# Reshaping a nanobody's interface with a GIY-YIG protein

The target was a GIY-YIG domain-containing protein from the Bacteroidota/Chlorobiota group.

Target sequence: MHFVYILFSEKYNRHYTGLTSNLDQRLHEHNSGQNKSTKPYKPWKIIHFESFTTRLEARQKEIYFKSGIGREKIKEFHNIKLKDY

Starting nanobody, numbered sequentially along the chain: QVQLVETGGGLVQPGGSLRLSCTASGFTFGESYDNWVRQAPGKGLEWLSGILGYLNLESYADSVKGRFTISRDNAKNTLYLQMNSLQPDDTAVYFCARQVYDSGSGGRRPKEYWGQGTQVTVSS

The predicted pose of the binder on its target:
């Protein structure tokens, strides 16, 4: 399984989109400061993920979430997550 | 010995509902990622839904959002998929899959476990 995931930094109001085959390890790396892009905005929480059996499909979805249309979809996930708490 | 067994498949008319069950033995739900995946005749595997256990975060593919609901009963070691408003193109073999991550050196592949699958046929 390959995961496309979306992180949210509540403290800094920022989103991050990533692709990994080991979601738990990757989240730990972000929150321990091992990624230059995400280190300044710790801590992070996962607000959305999608799983894919092929890396190609996962890569295509990652590209989508990094697009303008995909960024609008991310706002939808953010609003749903906040309402569920 | 880790085993996953799916039940609850069968023949249903368009618009109908089914609830699939996936019972695990040889391990406990908790720090795992549990998923439902299907394979339609002559097609590849399609991910449908998943639960990140320790976060209680559920996610759905757009094709099933609003119609399918994933849930888990840890006391029964059972994962569920409630499928409503079924249509003929939902006809497939449905699998549950579990990923277990081993702590240690980064970059190691998680262990994946798959059930044998259960057939769902939606036809008038």

All structures and binding effects here were computed rather than measured, and they may be mistaken.

## CDR2 and CDR3 against the target's Phe49, Asn22 and Phe3

The first mutant changed the binder's Gly50 to Gln and Leu52 to Tyr, both in CDR2. Gly50 had grazed the target's Phe49, while Leu52 had rested against Leu23 and Phe49. Predicted affinity was lower, so the starting design remained the incumbent, the best design so far. No reliable binding pose emerged. Crowding near Phe49 was plausible, but neither mutation could be blamed individually.

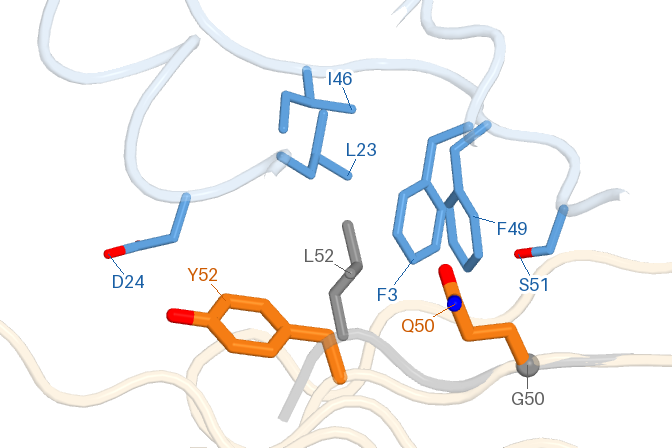
Gly50 to Gln and Leu52 to Tyr are overlaid on the earlier pose, with old side chains gray, new ones orange and target residues, including Leu23 and Phe49, blue. The close-ups each come from a single predicted structure, whose polar contacts are dashed; a bond that most other predictions lack is treated as absent in the text.

In CDR3, Tyr101 to Ile replaced a ring that had touched the target's Asn22. Predicted affinity was about the same, and the mutation was not kept. Ile101 leaned on the target's Asp24 instead, and the binder's Gln99 gained a hydrogen bond to the backbone of target Ser21. The gains and losses may have cancelled.

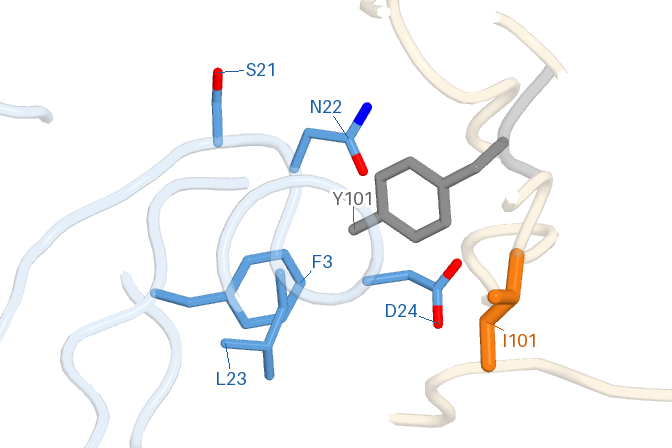
Tyr101 to Ile is shown with the target's Ser21, Asn22 and Asp24.

Ser59 to Glu altered a CDR2 residue that had lain against the target's Phe49 and hydrogen-bonded to its backbone. This mutant was expected to be a weaker binder. Its placement was uncertain, but a long, charged side chain may have fitted poorly so close to the target's strand.

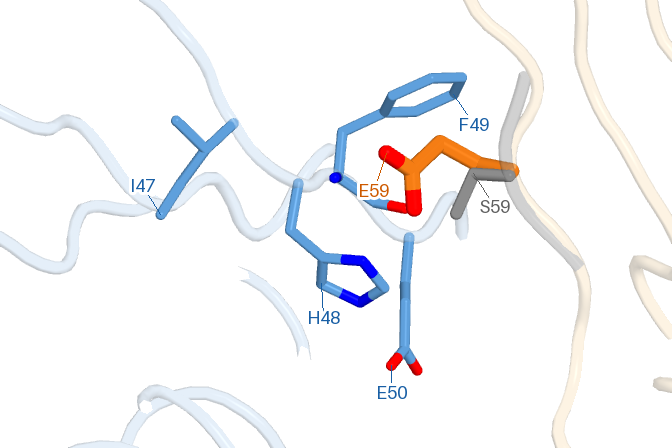
Ser59 to Glu is overlaid on the earlier pose beside the target's His48, Phe49 and Glu50.

The next mutation, Gln99 to Ile, fell where CDR3 had met the target's Met1 and Phe3. The modelled interaction was about as strong as before, and the incumbent stayed. Without a dependable pose, there were no contacts to explain the result.

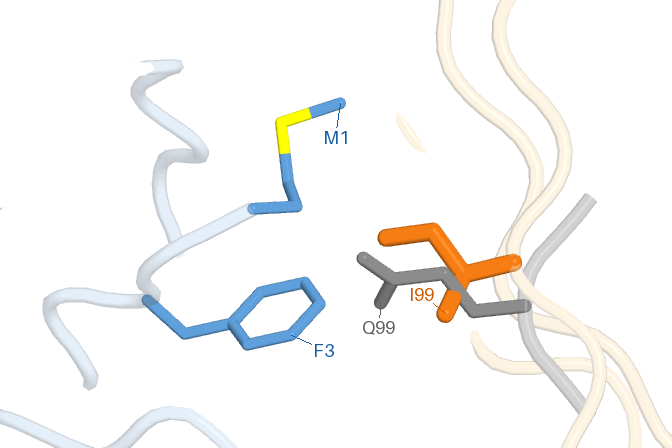
Gln99 to Ile appears beside the target's Met1 and Phe3.

Leu52 to Trp was paired with Gln99 to Tyr. The leucine had touched the target's Leu23 and Phe49, and the glutamine its Met1 and Phe3. The pair was predicted to bind more weakly and was dropped. The complex could not be modelled with confidence. One or both rings may have been too bulky, despite their hydrophobic neighbours.

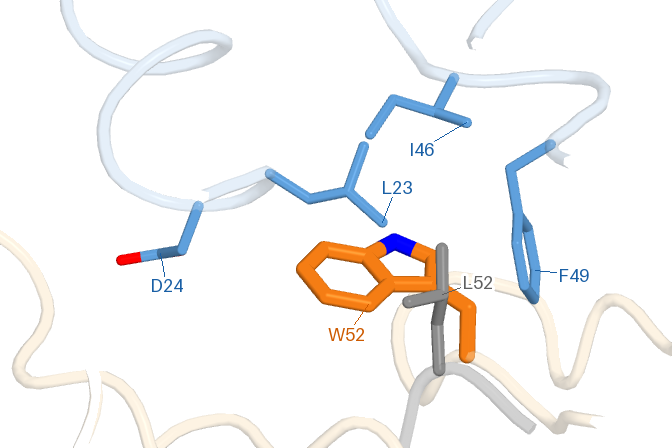
Leu52 to Trp is drawn with the target's Leu23, Ile46 and Phe49.

## CDR1 and CDR2 around the target's Phe3

Tyr33 to Thr shortened a CDR1 side chain that had covered the target's Phe3, Leu23 and Asp24 and hydrogen-bonded to the Asp24 backbone. Predicted affinity was higher, and this mutant became the incumbent. Thr33 retained only the contact with Phe3. The binder's Gln99 gained a hydrogen bond to the backbone of target Ser21, while its Tyr54 lost one to Asp24. These contacts did not readily explain the gain, though a smaller residue may have let neighbouring loops settle more comfortably.

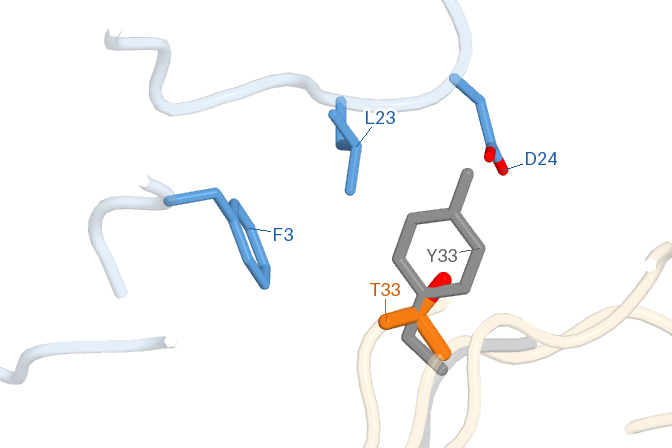
Tyr33 to Thr is shown against the target's Phe3, Leu23 and Asp24.

Asn56 to Asp added a negative charge at a CDR2 position with no lasting target contact. Predicted affinity hardly moved, and Asn56 was retained. The aspartate also stayed clear of the target, which probably explained its lack of effect.

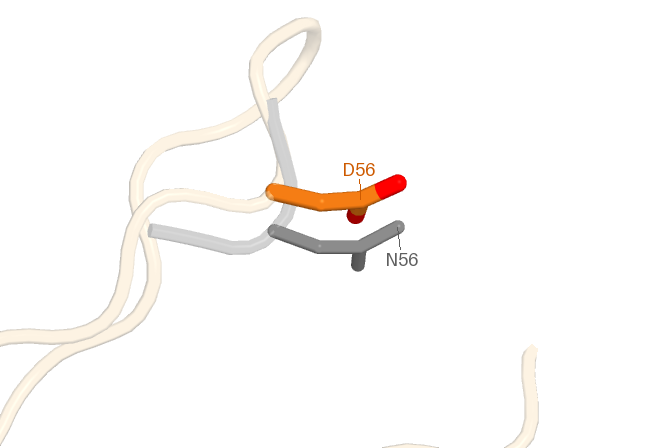
Asn56 to Asp is shown with no target residue near enough to draw.

## CDR3 and its neighbours at the target's Asn22 loop

Tyr101 to Phe and Arg109 to Gln together removed a hydroxyl and a positive charge from CDR3. Tyr101 had rested on the target's Asn22, which Arg109 had only brushed. The mutant was predicted to bind about as well as the incumbent and was set aside. Phe101 reached both Asn22 and Asp24, while Gln109 made no persistent contact. The extra packing apparently added little, or was offset by the other mutation.

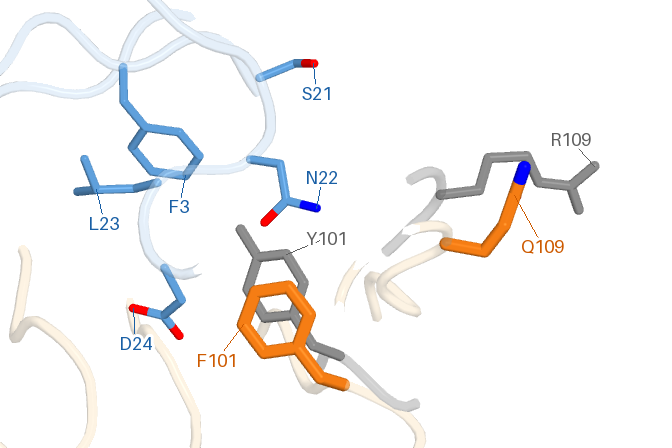
Tyr101 to Phe and Arg109 to Gln appear with the target's Ser21, Asn22 and Asp24.

Another mutant combined Asn35 to Gln in CDR1 with Ile51 to Leu in CDR2. Asn35 had touched the target's Met1 and hydrogen-bonded to its Ser51, while Ile51 had skimmed Phe49. Predicted affinity was essentially unchanged, and neither mutation was adopted. Both new residues reproduced the old contacts, although the binder's Gln99 lost its bond to target Ser21. Such similar side chains seemed able to do the same jobs.

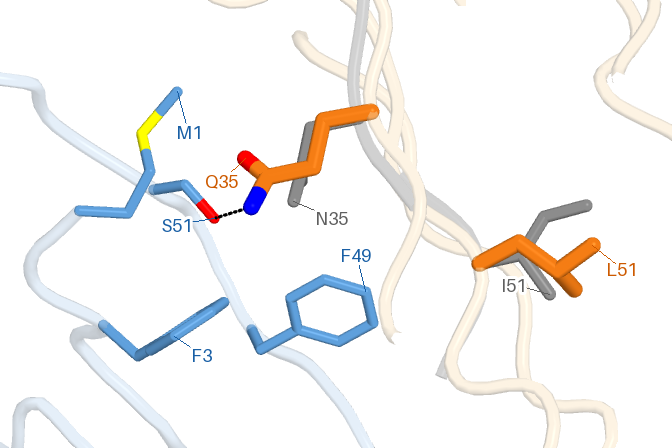
Asn35 to Gln and Ile51 to Leu are drawn near the target's Met1, Phe49 and Ser51.

Gln99 to Val came together with Tyr101 to Phe. In the incumbent, Gln99 had touched the target's Phe3 and bonded to the Ser21 backbone, and Tyr101 had contacted Asn22. The modelled interaction got much stronger, and both mutations were carried forward.

Val99 lay against the target's Met1 and Phe3, and Phe101 spread across Phe3, Asn22, Leu23 and Asp24. The binder's Glu31 also reached Asp24, and its Trp47 reached Phe49. A less polar CDR3 probably fitted this largely hydrophobic patch more closely. Since Phe101 had brought no gain alongside Gln109, it may have needed the compact valine nearby, but Val99 was never tested alone and the credit could not be divided.

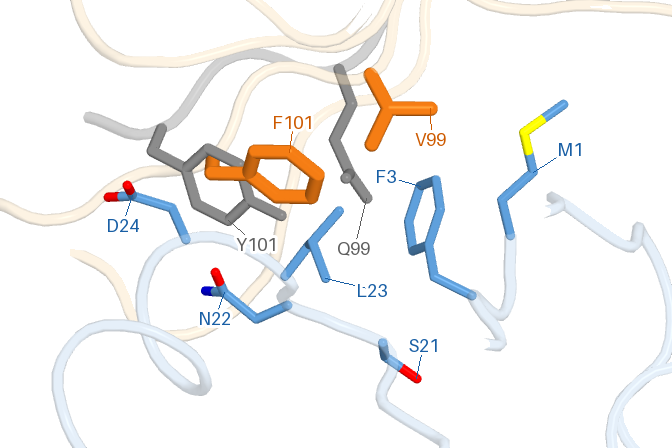
Gln99 to Val and Tyr101 to Phe are shown with the target's Met1, Phe3 and Ser21 through Asp24.

Pro110 to Ala replaced a CDR3 residue that had sat against the target's Asn22. The mutant was predicted to bind more weakly, so the proline stayed. Ala110 made only a glancing contact with target Ser21. The binder's Glu31 and Trp47 lost their recently gained contacts, although Asn35, Leu57 and Ser59 picked up others. Proline's ring may have both supplied packing and held the loop in shape.

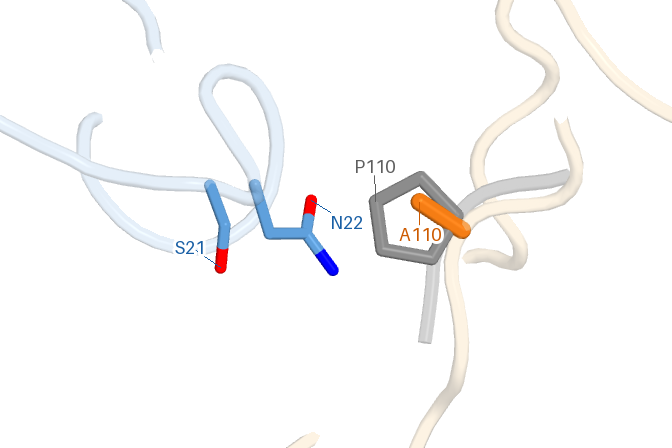
Pro110 to Ala appears beside the target's Ser21 and Asn22.

## The target's Phe49 strand and Asp24 helix

Gly50 to Phe put an aromatic ring where CDR2 had only just reached the target's Phe49. Predicted affinity was far lower, and the mutation was discarded. No trustworthy pose was found. Taken with the earlier mutant containing Gln50, this suggested that there was little room for a large side chain.

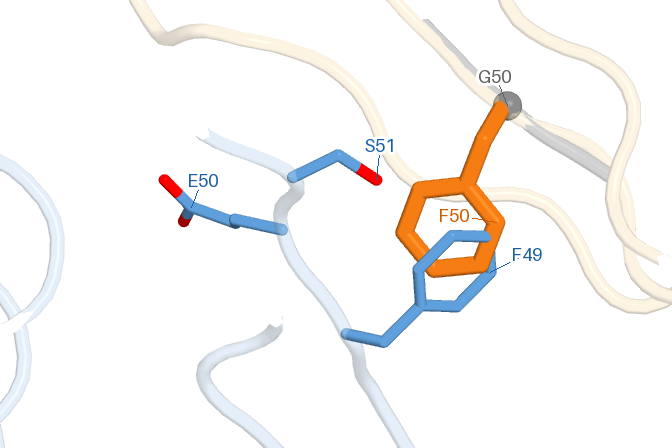
Gly50 to Phe is overlaid on the earlier pose near the target's Phe49, Glu50 and Ser51.

Glu31 to Lys reversed the charge of a CDR1 residue that had lain against the target's Asp24. This mutant was predicted to bind much more tightly and became the incumbent. Lys31 kept the contact and added a salt bridge to Asp24. The binder's Tyr54 regained its hydrogen bond to the same aspartate, and Leu57 settled onto target Phe49. Turning a repulsion between carboxylates into an attraction was the likely cause.

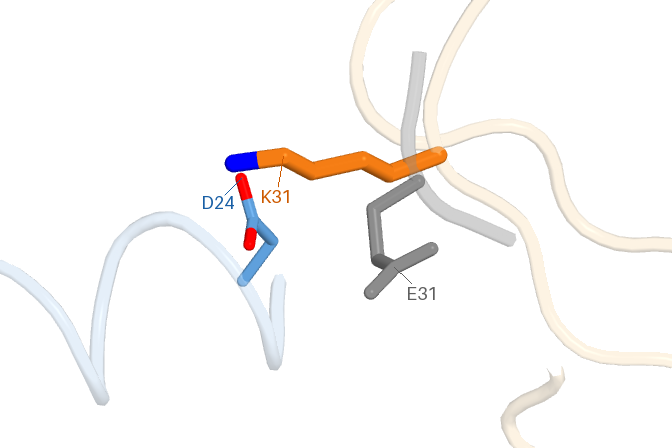
Glu31 to Lys is shown with the target's Asp24.

Ser59 to Ile revisited the serine that had touched the target's Phe49 and bonded to its backbone. The modelled interaction got much weaker, and Ser59 was kept. The mutant could not be placed reliably. Because charged glutamate and hydrophobic isoleucine had both lowered predicted affinity, serine's small size and hydrogen bond probably mattered.

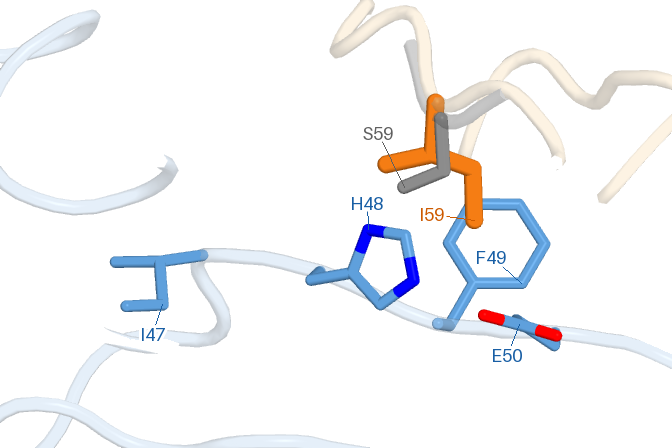
Ser59 to Ile is overlaid on the earlier pose along the target's Ile47 through Glu50.

Thr33 to Ile was combined with Pro110 to Leu, replacing residues that had touched the target's Phe3 and Asn22, respectively. The result was expected to be a weaker binder and was not kept. Ile33 reached Phe3, Leu23 and Phe49, Leu110 still met Asn22, and the backbone of the binder's Gly107 gained a hydrogen bond to Asn22. However, Phe101 lost its hold on target Phe3 and Leu23, and Leu52 also left Leu23. Ile33 may have displaced its neighbours, or losing the proline may have reshaped CDR3.

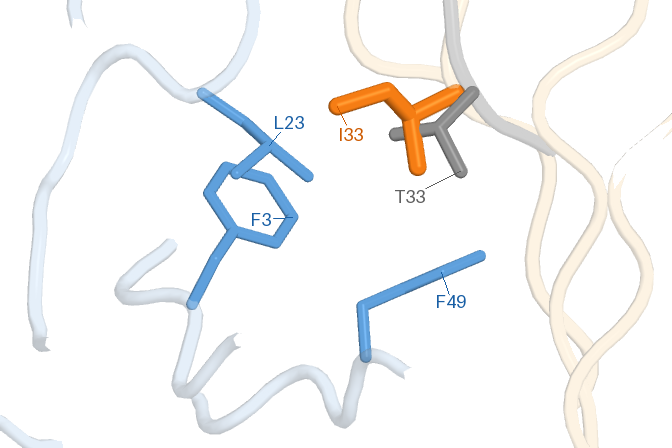
Thr33 to Ile is drawn among the target's Phe3, Leu23 and Phe49.

Leu52 to Phe and Leu57 to Phe enlarged two CDR2 side chains. Leu52 had contacted the target's Leu23 and Phe49, and Leu57 its Ile46, Ile47 and Phe49. Predicted affinity was far lower, and the incumbent stood. The rings actually touched more of the target, with Phe52 adding Asp24, Leu27 and Ile46, and Phe57 adding His48. Yet despite further gains elsewhere, the binder's Tyr54 lost both its bond and its packing with Asp24, and Phe101 came away from Leu23. The added bulk at either site may have disturbed more valuable interactions than it created.

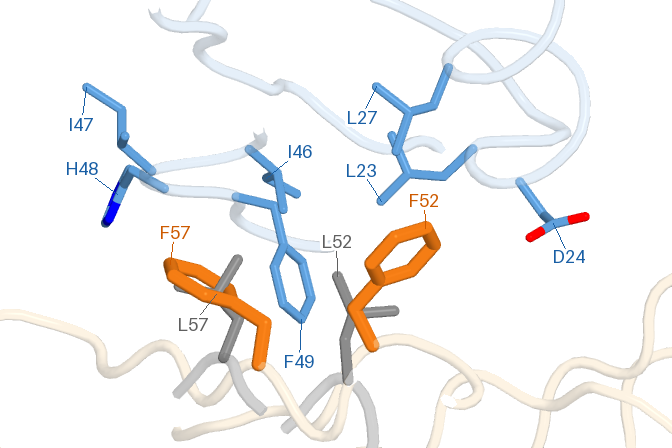
Leu52 to Phe and Leu57 to Phe appear with the target's Leu23, Asp24, Leu27 and Ile46 through Phe49.

## The whole interface

The best design carried Glu31 to Lys, Tyr33 to Thr, Gln99 to Val and Tyr101 to Phe, and was predicted to bind far more tightly than the starting nanobody.

Final sequence: QVQLVETGGGLVQPGGSLRLSCTASGFTFGKSTDNWVRQAPGKGLEWLSGILGYLNLESYADSVKGRFTISRDNAKNTLYLQMNSLQPDDTAVYFCARVVFDSGSGGRRPKEYWGQGTQVTVSS

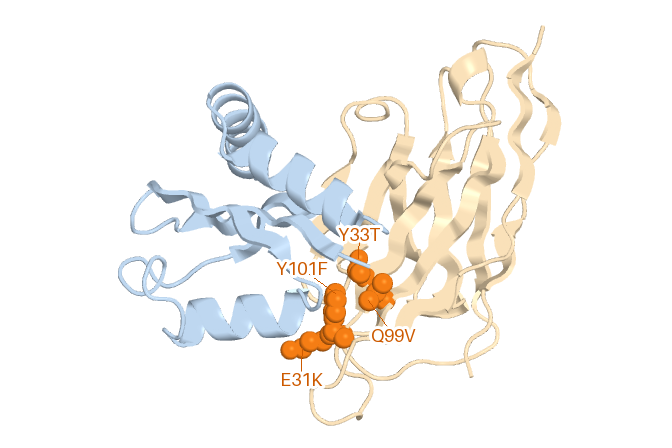
The final complex is shown with the target pale blue, the binder pale orange and the side chains that differ from the start as orange spheres.

The predictions favored closely fitted packing over the target's Met1, Phe3 and Leu23, with a small Thr33 and the nonpolar pair Val99 and Phe101 on the binder. At the target's Asp24, they favored a positive charge at binder position 31, accompanied by a hydrogen bond from Tyr54. Around the target's Phe49 strand, they preferred Gly50, a small hydrogen-bonding Ser59 and leucines at 52 and 57, while Pro110 suited the target's Asn22 loop.

Other retained binder residues completed the modelled interface. Asn35 hydrogen-bonded to the target's Ser51, Glu112 bonded to its Met1 backbone, and Asp62 formed a salt bridge with its Lys73. The framework's Leu45, Trp47 and Trp114 supplied further packing.

The predictions argued against a negative charge facing Asp24, large side chains at binder positions 50 or 59, and removal of Pro110. Aromatic rings at 52 and 57 also fared poorly, though they were tried only in double mutants. Broader contact was not favored when it came at the expense of a neighbour's fit.